Changing a nanobody against a Serratia DNA repair protein

Target, a DNA repair protein from Serratia (possibly a single domain): MQQVNQIQSTINSYRKQGRIEDAQELQEENRDKLSQRKGLTATQKELRQLNNRIELVRIDRTLTAEQKRERIDRFMAQRNKLVQQAVERVNPYFNK

Starting nanobody binder, numbered sequentially along the chain: QVQLQESGGGLVQAGGSLRLSCTYSGQGSMIPKMGWFRQAPGKERETVATINFLDGSIQYADAVKGRFTISRDNAKDTVYLEMNSLKPEDTAVYYCASLSLNPDYRLVLNWGQGTQVTVSS

Predicted starting complex, target first:
Amino acid sequence: MQQVNQIQSTINSYRKQGRIEDAQELQEENRDKLSQRKGLTATQKELRQLNNRIELVRIDRTLTAEQKRERIDRFMAQRNKLVQQAVERVNPYFNK
Amino acid sequence: QVQLQESGGGLVQAGGSLRLSCTYSGQGSMIPKMGWFRQAPGKERETVATINFLDGSIQYADAVKGRFTISRDNAKDTVYLEMNSLKPEDTAVYYCASLSLNPDYRLVLNWGQGTQVTVSS
Repeated sequence: MQQVNQIQSTINSYRKQGRIEDAQELQEENRDKLSQRKGLTATQKELRQLNNRIELVRIDRTLTAEQKRERIDRFMAQRNKLVQQAVERVNPYFNK
Repeated sequence: QVQLQESGGGLVQAGGSLRLSCTYSGQGSMIPKMGWFRQAPGKERETVATINFLDGSIQYADAVKGRFTISRDNAKDTVYLEMNSLKPEDTAVYYCASLSLNPDYRLVLNWGQGTQVTVSS
């Protein structure tokens, strides 16, 4: 959190000084760090787990088609909620 | 990686209409959200309209509400911006953008190259 805030503050300072190319270079060099705000790594793990659970349901020969659909629908709803929350946290252009 | 192609820009008289198109291709794992943005000379890029692919919700900037409509044709992998009652202050380069979830479950912002819209008085 603190290091990402310092990078963003430097980018903002470059822009105020009219150093647009320097700001763009620093932003591009740190794009991964600037996009890795709190909760992104945990969200990535949870999304991976949900996709794995969906796949395990699809191949489970002990489940009926209706049981598979019901479980997959529940997992997909959880996944969509996580993706929606991540969208809301990460991109200010899309959250006006 | 998602690729975006805009089309439909041009010169139009005030009060006129244009329809912008944005075709998306080159899939990651999913695209949860897309939108139209614009940048006039000397101004920051601003949001015009967004569409959420997960729940279908749509948002518009106040300046364009009631005049612009964003829509999606999933069969054609295309998002549209229908612009009616155009004003000189709508003059800008219009950009299509997407948030996509790549195979590593990271959200990636992709921009099109932009299409010029010029509204003459």

All structures here are computed, and each verdict rests on predicted interface scores, not on measured affinity.

1. Problem: In the binder's CDR3, Leu101 packs on target Leu47, while Tyr105 lies against target Gln44, Leu47, Arg48 and Asn51 and hydrogen-bonds to the last. What do Leu101Met and Tyr105Gly do? Solution: The predicted effect is positive, and this design becomes the parent. Met101 extends to target Arg79 and Val83. Gly105 only grazes the old partners, but the binder's Pro103 backbone now bonds to target Asn51. Losing the ring may let the loop settle closer, though neither change is tested alone.

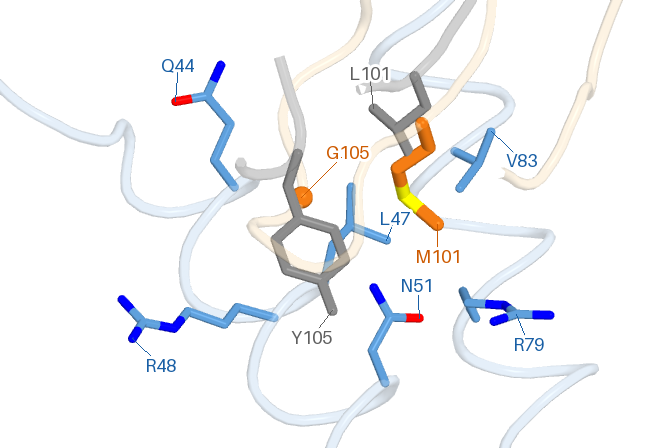
Tyr105Gly and Leu101Met, old side chains gray and new ones orange, with target Gln44, Leu47, Arg48, Asn51, Arg79 and Val83 in blue. These views use one predicted model apiece and draw its polar contacts as dashes; the description keeps to bonds found in a majority of the models.

2. Problem: Binder Lys33, in CDR1, packs on target Phe94 and hydrogen-bonds to its backbone. How does Lys33Arg compare? Solution: It ranks higher and is carried forward. Arg33 trades that bond for one to target Gln84 and packs on both Val87 and Phe94, while binder Trp111 picks up packing on target Tyr93. Arginine's longer reach probably lets it cover the hydrophobic patch with a polar partner at its tip.

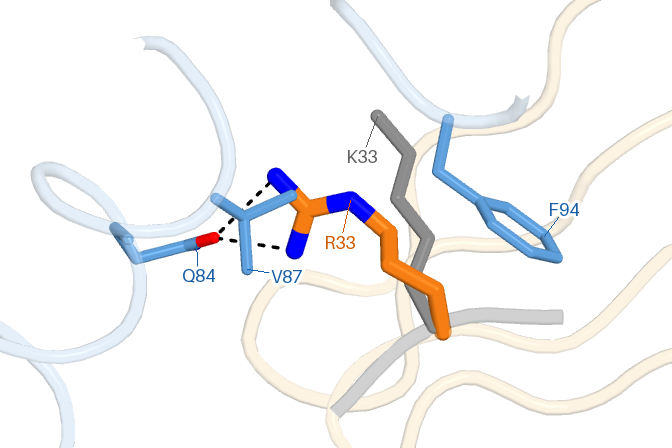
Lys33Arg with target Gln84, Val87 and Phe94.

3. Problem: Binder Thr50, in CDR2, rests on target Phe94, and Met101 on target Leu47, Arg79 and Val83. What follows from Thr50Val with the reversion Met101Leu? Solution: Predicted binding is improved, so both changes stay. Val50 still meets target Phe94, and Leu101 keeps Leu47 and Arg79 but loses Val83. A methyl in place of a hydroxyl may suit the aromatic neighbor, but the credit cannot be divided.

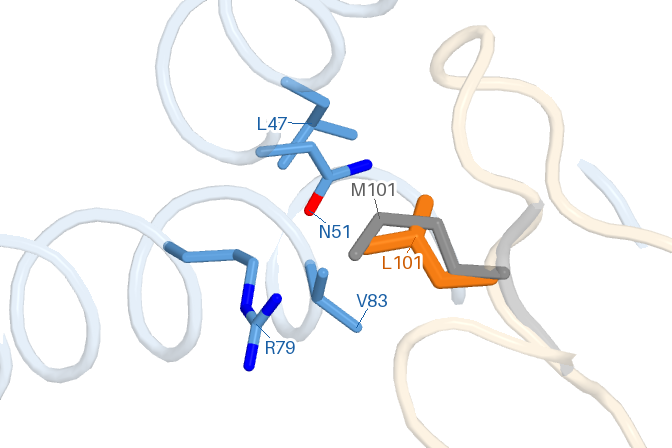
Met101Leu with target Leu47, Asn51, Arg79 and Val83, the old binder laid onto the new pose.

4. Problem: Binder Arg33 spans target Gln84, Val87 and Phe94, and Asp55 skims Gln84. In CDR3, Leu99 packs on target Val87, Asn91 and Phe94, and Leu107 on Ala86 and Val87. How do Arg33Pro, Asp55Glu, Leu99Lys and Leu107Gly fare together? Solution: The design is far inferior by the score, and the parent stands. No reliable pose emerges. Three side chains covering target Val87 are replaced at once, plausibly dismantling a hydrophobic core.

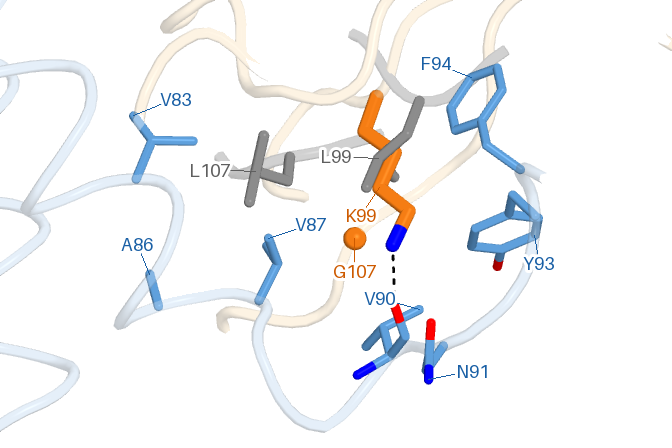
Leu99Lys and Leu107Gly with target Ala86, Val87, Asn91 and Phe94 among the residues drawn.

5. Problem: Binder Arg33 contacts target Gln84, Val87 and Phe94, and CDR3's Leu109 packs on target Tyr93 and Phe94. What happens with Arg33Tyr and Leu109Phe? Solution: The pair ranks lower and is dropped. Tyr33 reproduces the arginine's contacts, and Phe109 adds target Asn91. However, binder Leu99 loses Asn91, and Leu107 leaves target Ala86 and Val87. The added bulk may displace these leucines.

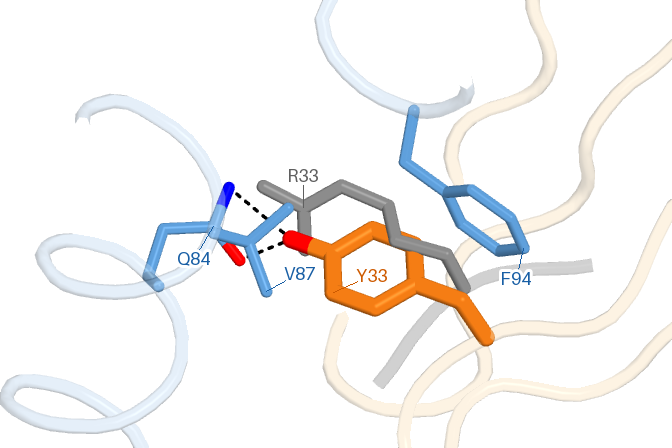
Arg33Tyr with target Gln84, Val87 and Phe94.

6. Problem: Binder Leu54, in CDR2, sits on target Asn80, Val83 and Gln84, and Arg106, in CDR3, lies against target Leu40. What is the effect of Leu54Ile with Arg106Trp? Solution: The predicted effect is strongly negative, and neither change is kept. The complex cannot be modelled with confidence. Replacing a flexible, charged chain with a rigid ring is the more drastic change, but this pair cannot assign blame.

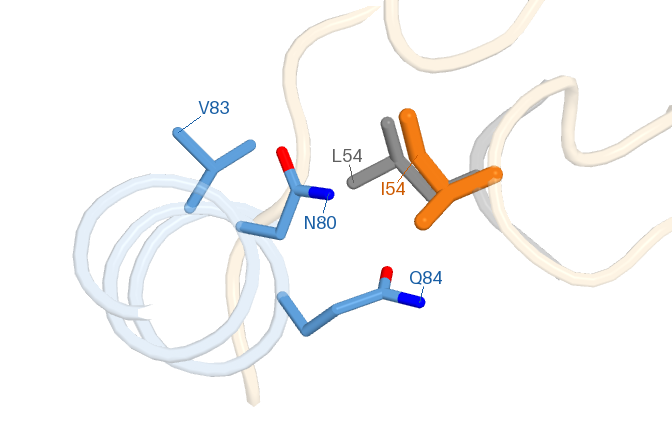
Leu54Ile with target Asn80, Val83 and Gln84, the variant laid onto the parent's pose.

7. Problem: Binder Ser29, in CDR1, only brushes target Asn51 and Arg79, while Arg106 packs on target Leu40. What if Ser29Phe accompanies Arg106Trp? Solution: This design ranks far below the parent and is discarded. Again there is no dependable pose. Arg106Trp is common to both setbacks, suggesting that tryptophan fits poorly here, although it is never tested alone.

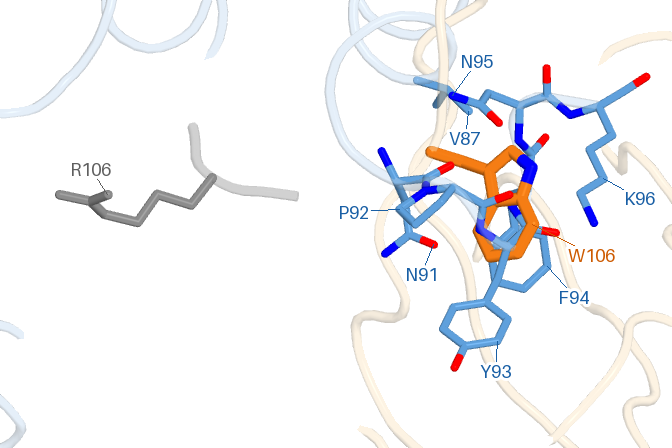
Arg106Trp with target Val87 and Asn91 through Lys96, the variant laid onto the parent's pose.

8. Problem: Binder Ser29 grazes target Asn51 and Arg79, and the Pro103 backbone hydrogen-bonds to that Asn51. How do Ser29Gln and Pro103Gly perform? Solution: Predicted binding is reduced, and the parent remains. Gln29 finds no lasting partner, and Gly103 only skims target Arg48 and Asn51, although binder Met30 gains target Asn80. Proline's rigidity may hold the backbone in position for the lost bond.

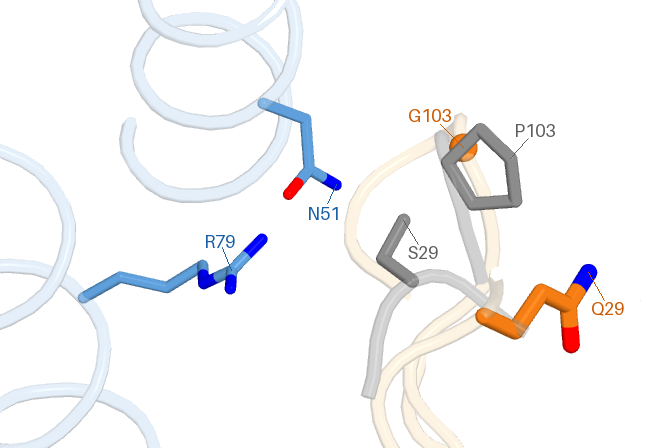
Pro103Gly and Ser29Gln with target Asn51 and Arg79.

9. Problem: Binder Arg33 bonds to target Gln84 and covers Val87 and Phe94, while CDR2's Gln59 scarcely reaches target Lys96. What comes of Arg33Ile and Gln59Trp? Solution: Predicted binding is essentially unchanged, so the parent is retained. Ile33 keeps the packing but cannot make the bond. Binder Trp59 and Thr47 now both pack on target Lys96, so a gain there may offset the loss.

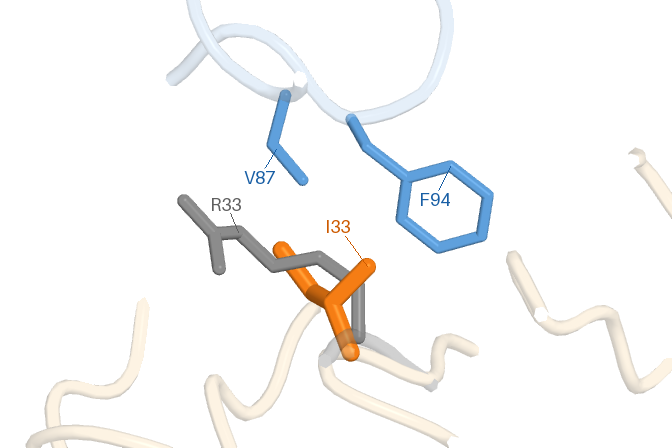
Arg33Ile with target Val87 and Phe94, the old binder laid onto the new pose.

10. Problem: Binder Pro32, in CDR1, packs on target Val83, and Asp104, in CDR3, lightly touches target Leu40, Gln44 and Arg48. Where do Pro32Val and Asp104Gly rank? Solution: They rank about level with the parent and are not adopted. Val32 preserves the packing, and Gly104 stays peripheral, also brushing target Asn51. Neither the proline ring nor the negative charge appears essential.

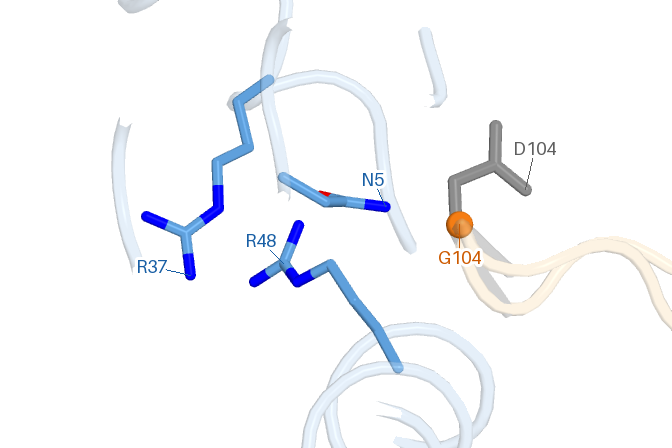
Asp104Gly with target Asn5, Arg37 and Arg48.

11. Problem: Binder Leu101 packs on target Leu47 and Arg79, and Pro103 bonds through its backbone to target Asn51. What do Leu101Trp and Pro103Tyr bring? Solution: The predicted effect is sharply negative, leaving the parent in place. No convincing pose is found. Two large rings may crowd a loop that lies close to the target's helices.

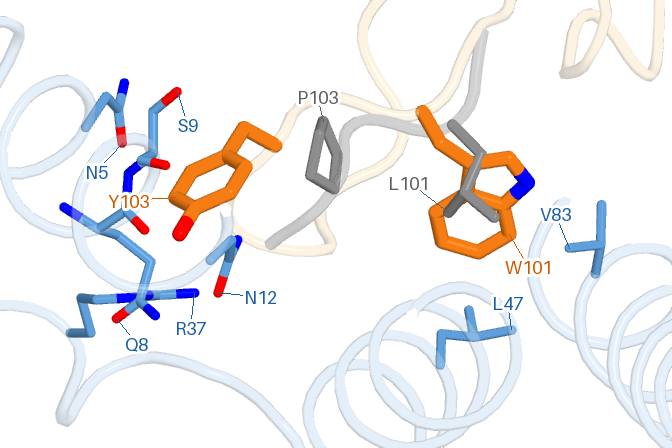
Leu101Trp and Pro103Tyr with target residues including Arg37, Leu47 and Val83, the variant laid onto the parent's pose.

12. Problem: Binder Asn52, in CDR2, hydrogen-bonds to target Gln84, and Gly105 skims target Gln44, Leu47, Arg48 and Asn51. How does Asn52Arg with Gly105Val compare? Solution: It is much inferior by the score and is set aside. The binder has no trustworthy placement. Arginine may overshoot a short polar contact, or branched valine may disturb the loop's shape.

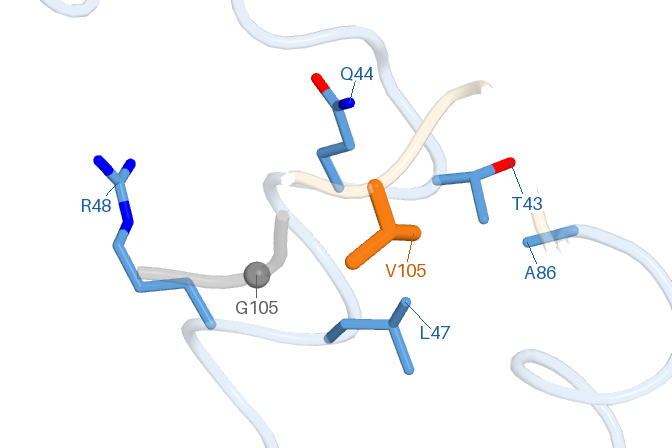
Gly105Val with target Thr43, Gln44, Leu47, Arg48 and Ala86, the variant laid onto the parent's pose.

13. Problem: Binder Pro32 packs on target Val83, Leu54 on Asn80, Val83 and Gln84, and Leu109 on Tyr93 and Phe94, while binder Gln59 grazes target Lys96. What results from Pro32Ala, Leu54Ile, Gln59Trp and Leu109Pro? Solution: The design is superior by the score and becomes the parent. Binder Trp59 and Thr47 again pack on target Lys96, and framework Arg45 gains target Tyr93. Ala32 only brushes target Val83, Pro109 only brushes Asn91, and binder Val50 loses target Phe94. The new packing may outweigh these losses, though no change is isolated. Ile54 keeps the leucine's contacts, which strengthens the suspicion of Arg106Trp in design 6.

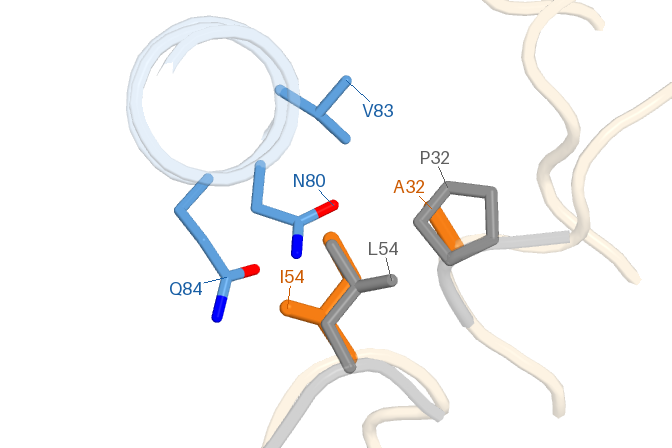
Leu54Ile and Pro32Ala with target Asn80, Val83 and Gln84, the old binder laid onto the new pose.

14. Problem: Binder Ala97, at the base of CDR3, makes only glancing contact with target Phe94. What does Ala97Ile do? Solution: Predicted binding is reduced, so alanine stays. Ile97 does pack on target Phe94, but framework Phe37 loses both that ring and Tyr93, and binder Thr47 loses target Lys96. The larger side chain probably wedges this target loop away from the framework.

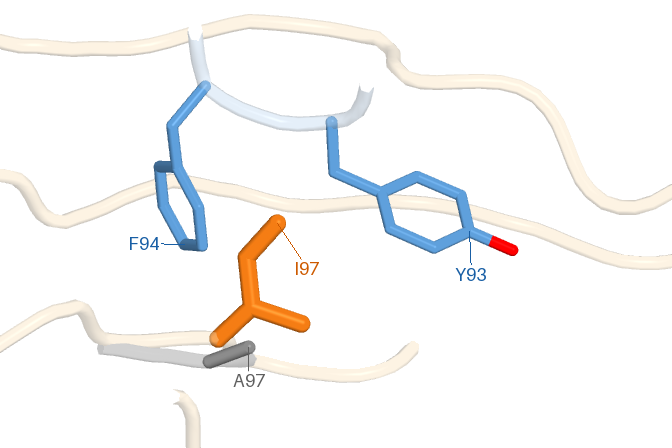
Ala97Ile with target Tyr93 and Phe94, the old binder laid onto the new pose.

15. Problem: Binder Met30, in CDR1, packs on target Arg79 and Val83, Leu99 on Val87 and Phe94, and Leu107 on Ala86 and Val87, while binder Ala97 skims target Phe94. How do Met30Pro, Ala97Leu, Leu99Phe and Leu107Glu fare? Solution: The design ranks far lower and is not kept. It yields no credible pose. Extra bulk near target Phe94 and a charge against a nonpolar surface are both plausible causes.

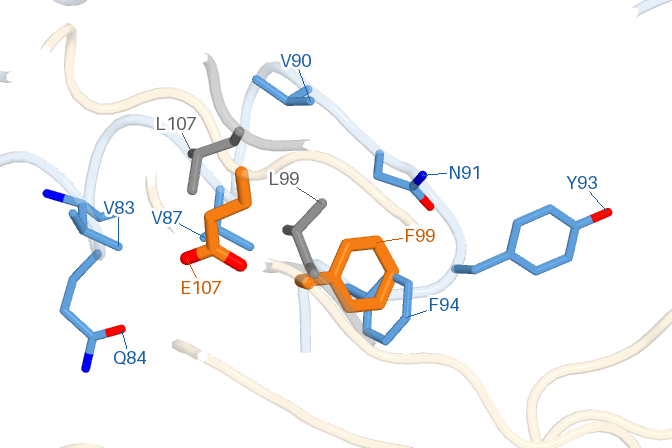
Leu107Glu and Leu99Phe with target residues including Val87, Tyr93 and Phe94, the variant laid onto the parent's pose.

16. Problem: Binder Arg33 and Asp55 both hydrogen-bond to target Gln84, and the arginine also covers target Val87 and Phe94. What is the effect of Arg33Asn with Asp55Tyr? Solution: The predicted effect is negative, and the parent holds. Asn33 retains only target Phe94, Tyr55 packs on target Gln84 without bonding, and binder Ile54 loses its contact with that glutamine. Giving up both bonds and some packing likely explains the decline.

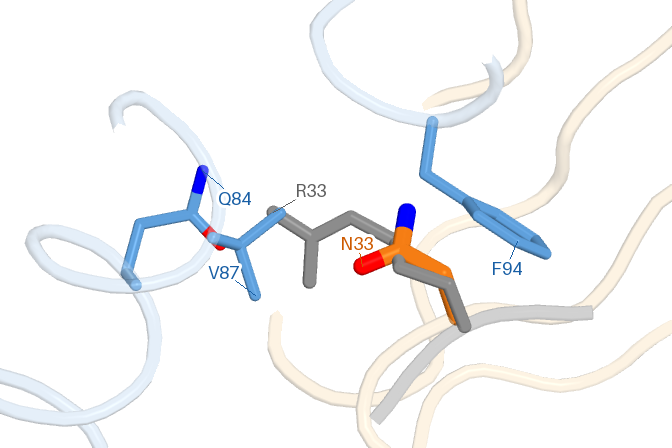
Arg33Asn with target Gln84, Val87 and Phe94.

Design 13 is the best overall. It ranks far higher than the start, with a moderately confident predicted interface, and carries Pro32Ala, Lys33Arg, Thr50Val, Leu54Ile, Gln59Trp, Tyr105Gly and Leu109Pro.

Final binder: QVQLQESGGGLVQAGGSLRLSCTYSGQGSMIARMGWFRQAPGKERETVAVINFIDGSIWYADAVKGRFTISRDNAKDTVYLEMNSLKPEDTAVYYCASLSLNPDGRLVPNWGQGTQVTVSS

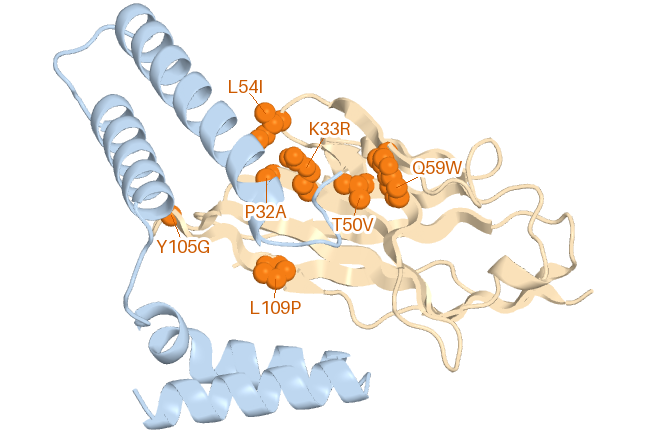
The whole final complex, target pale blue and binder pale orange, with side chains that differ from the start as orange spheres.

The predictions favor aliphatic cover for the target's Val83, Ala86 and Val87, supplied by binder Met30, Ile54, Leu99 and Leu107. The target's loop from Tyr93 to Lys96 is best met by binder Phe37, Arg45, Thr47, Trp59 and Trp111, with a small residue at 97 leaving room. Target Gln84 suits hydrogen-bonding partners at binder positions 33, 52 and 55, and arginine at 33 also covers target Val87 and Phe94. In CDR3, the favored arrangement sets Leu101 against target Leu47 and Arg79, the backbone of Asn102 and Pro103 against target Asn51, glycine at 105, and Arg106 beside target Arg37 and Leu40.

The clearest thing to avoid is bulk at binder position 97. On the weaker evidence of combined changes, the predictions also disfavor large rings at 101, 103, 106 and 109, charged residues at 99 or 107, and removing several bonds to target Gln84 at once.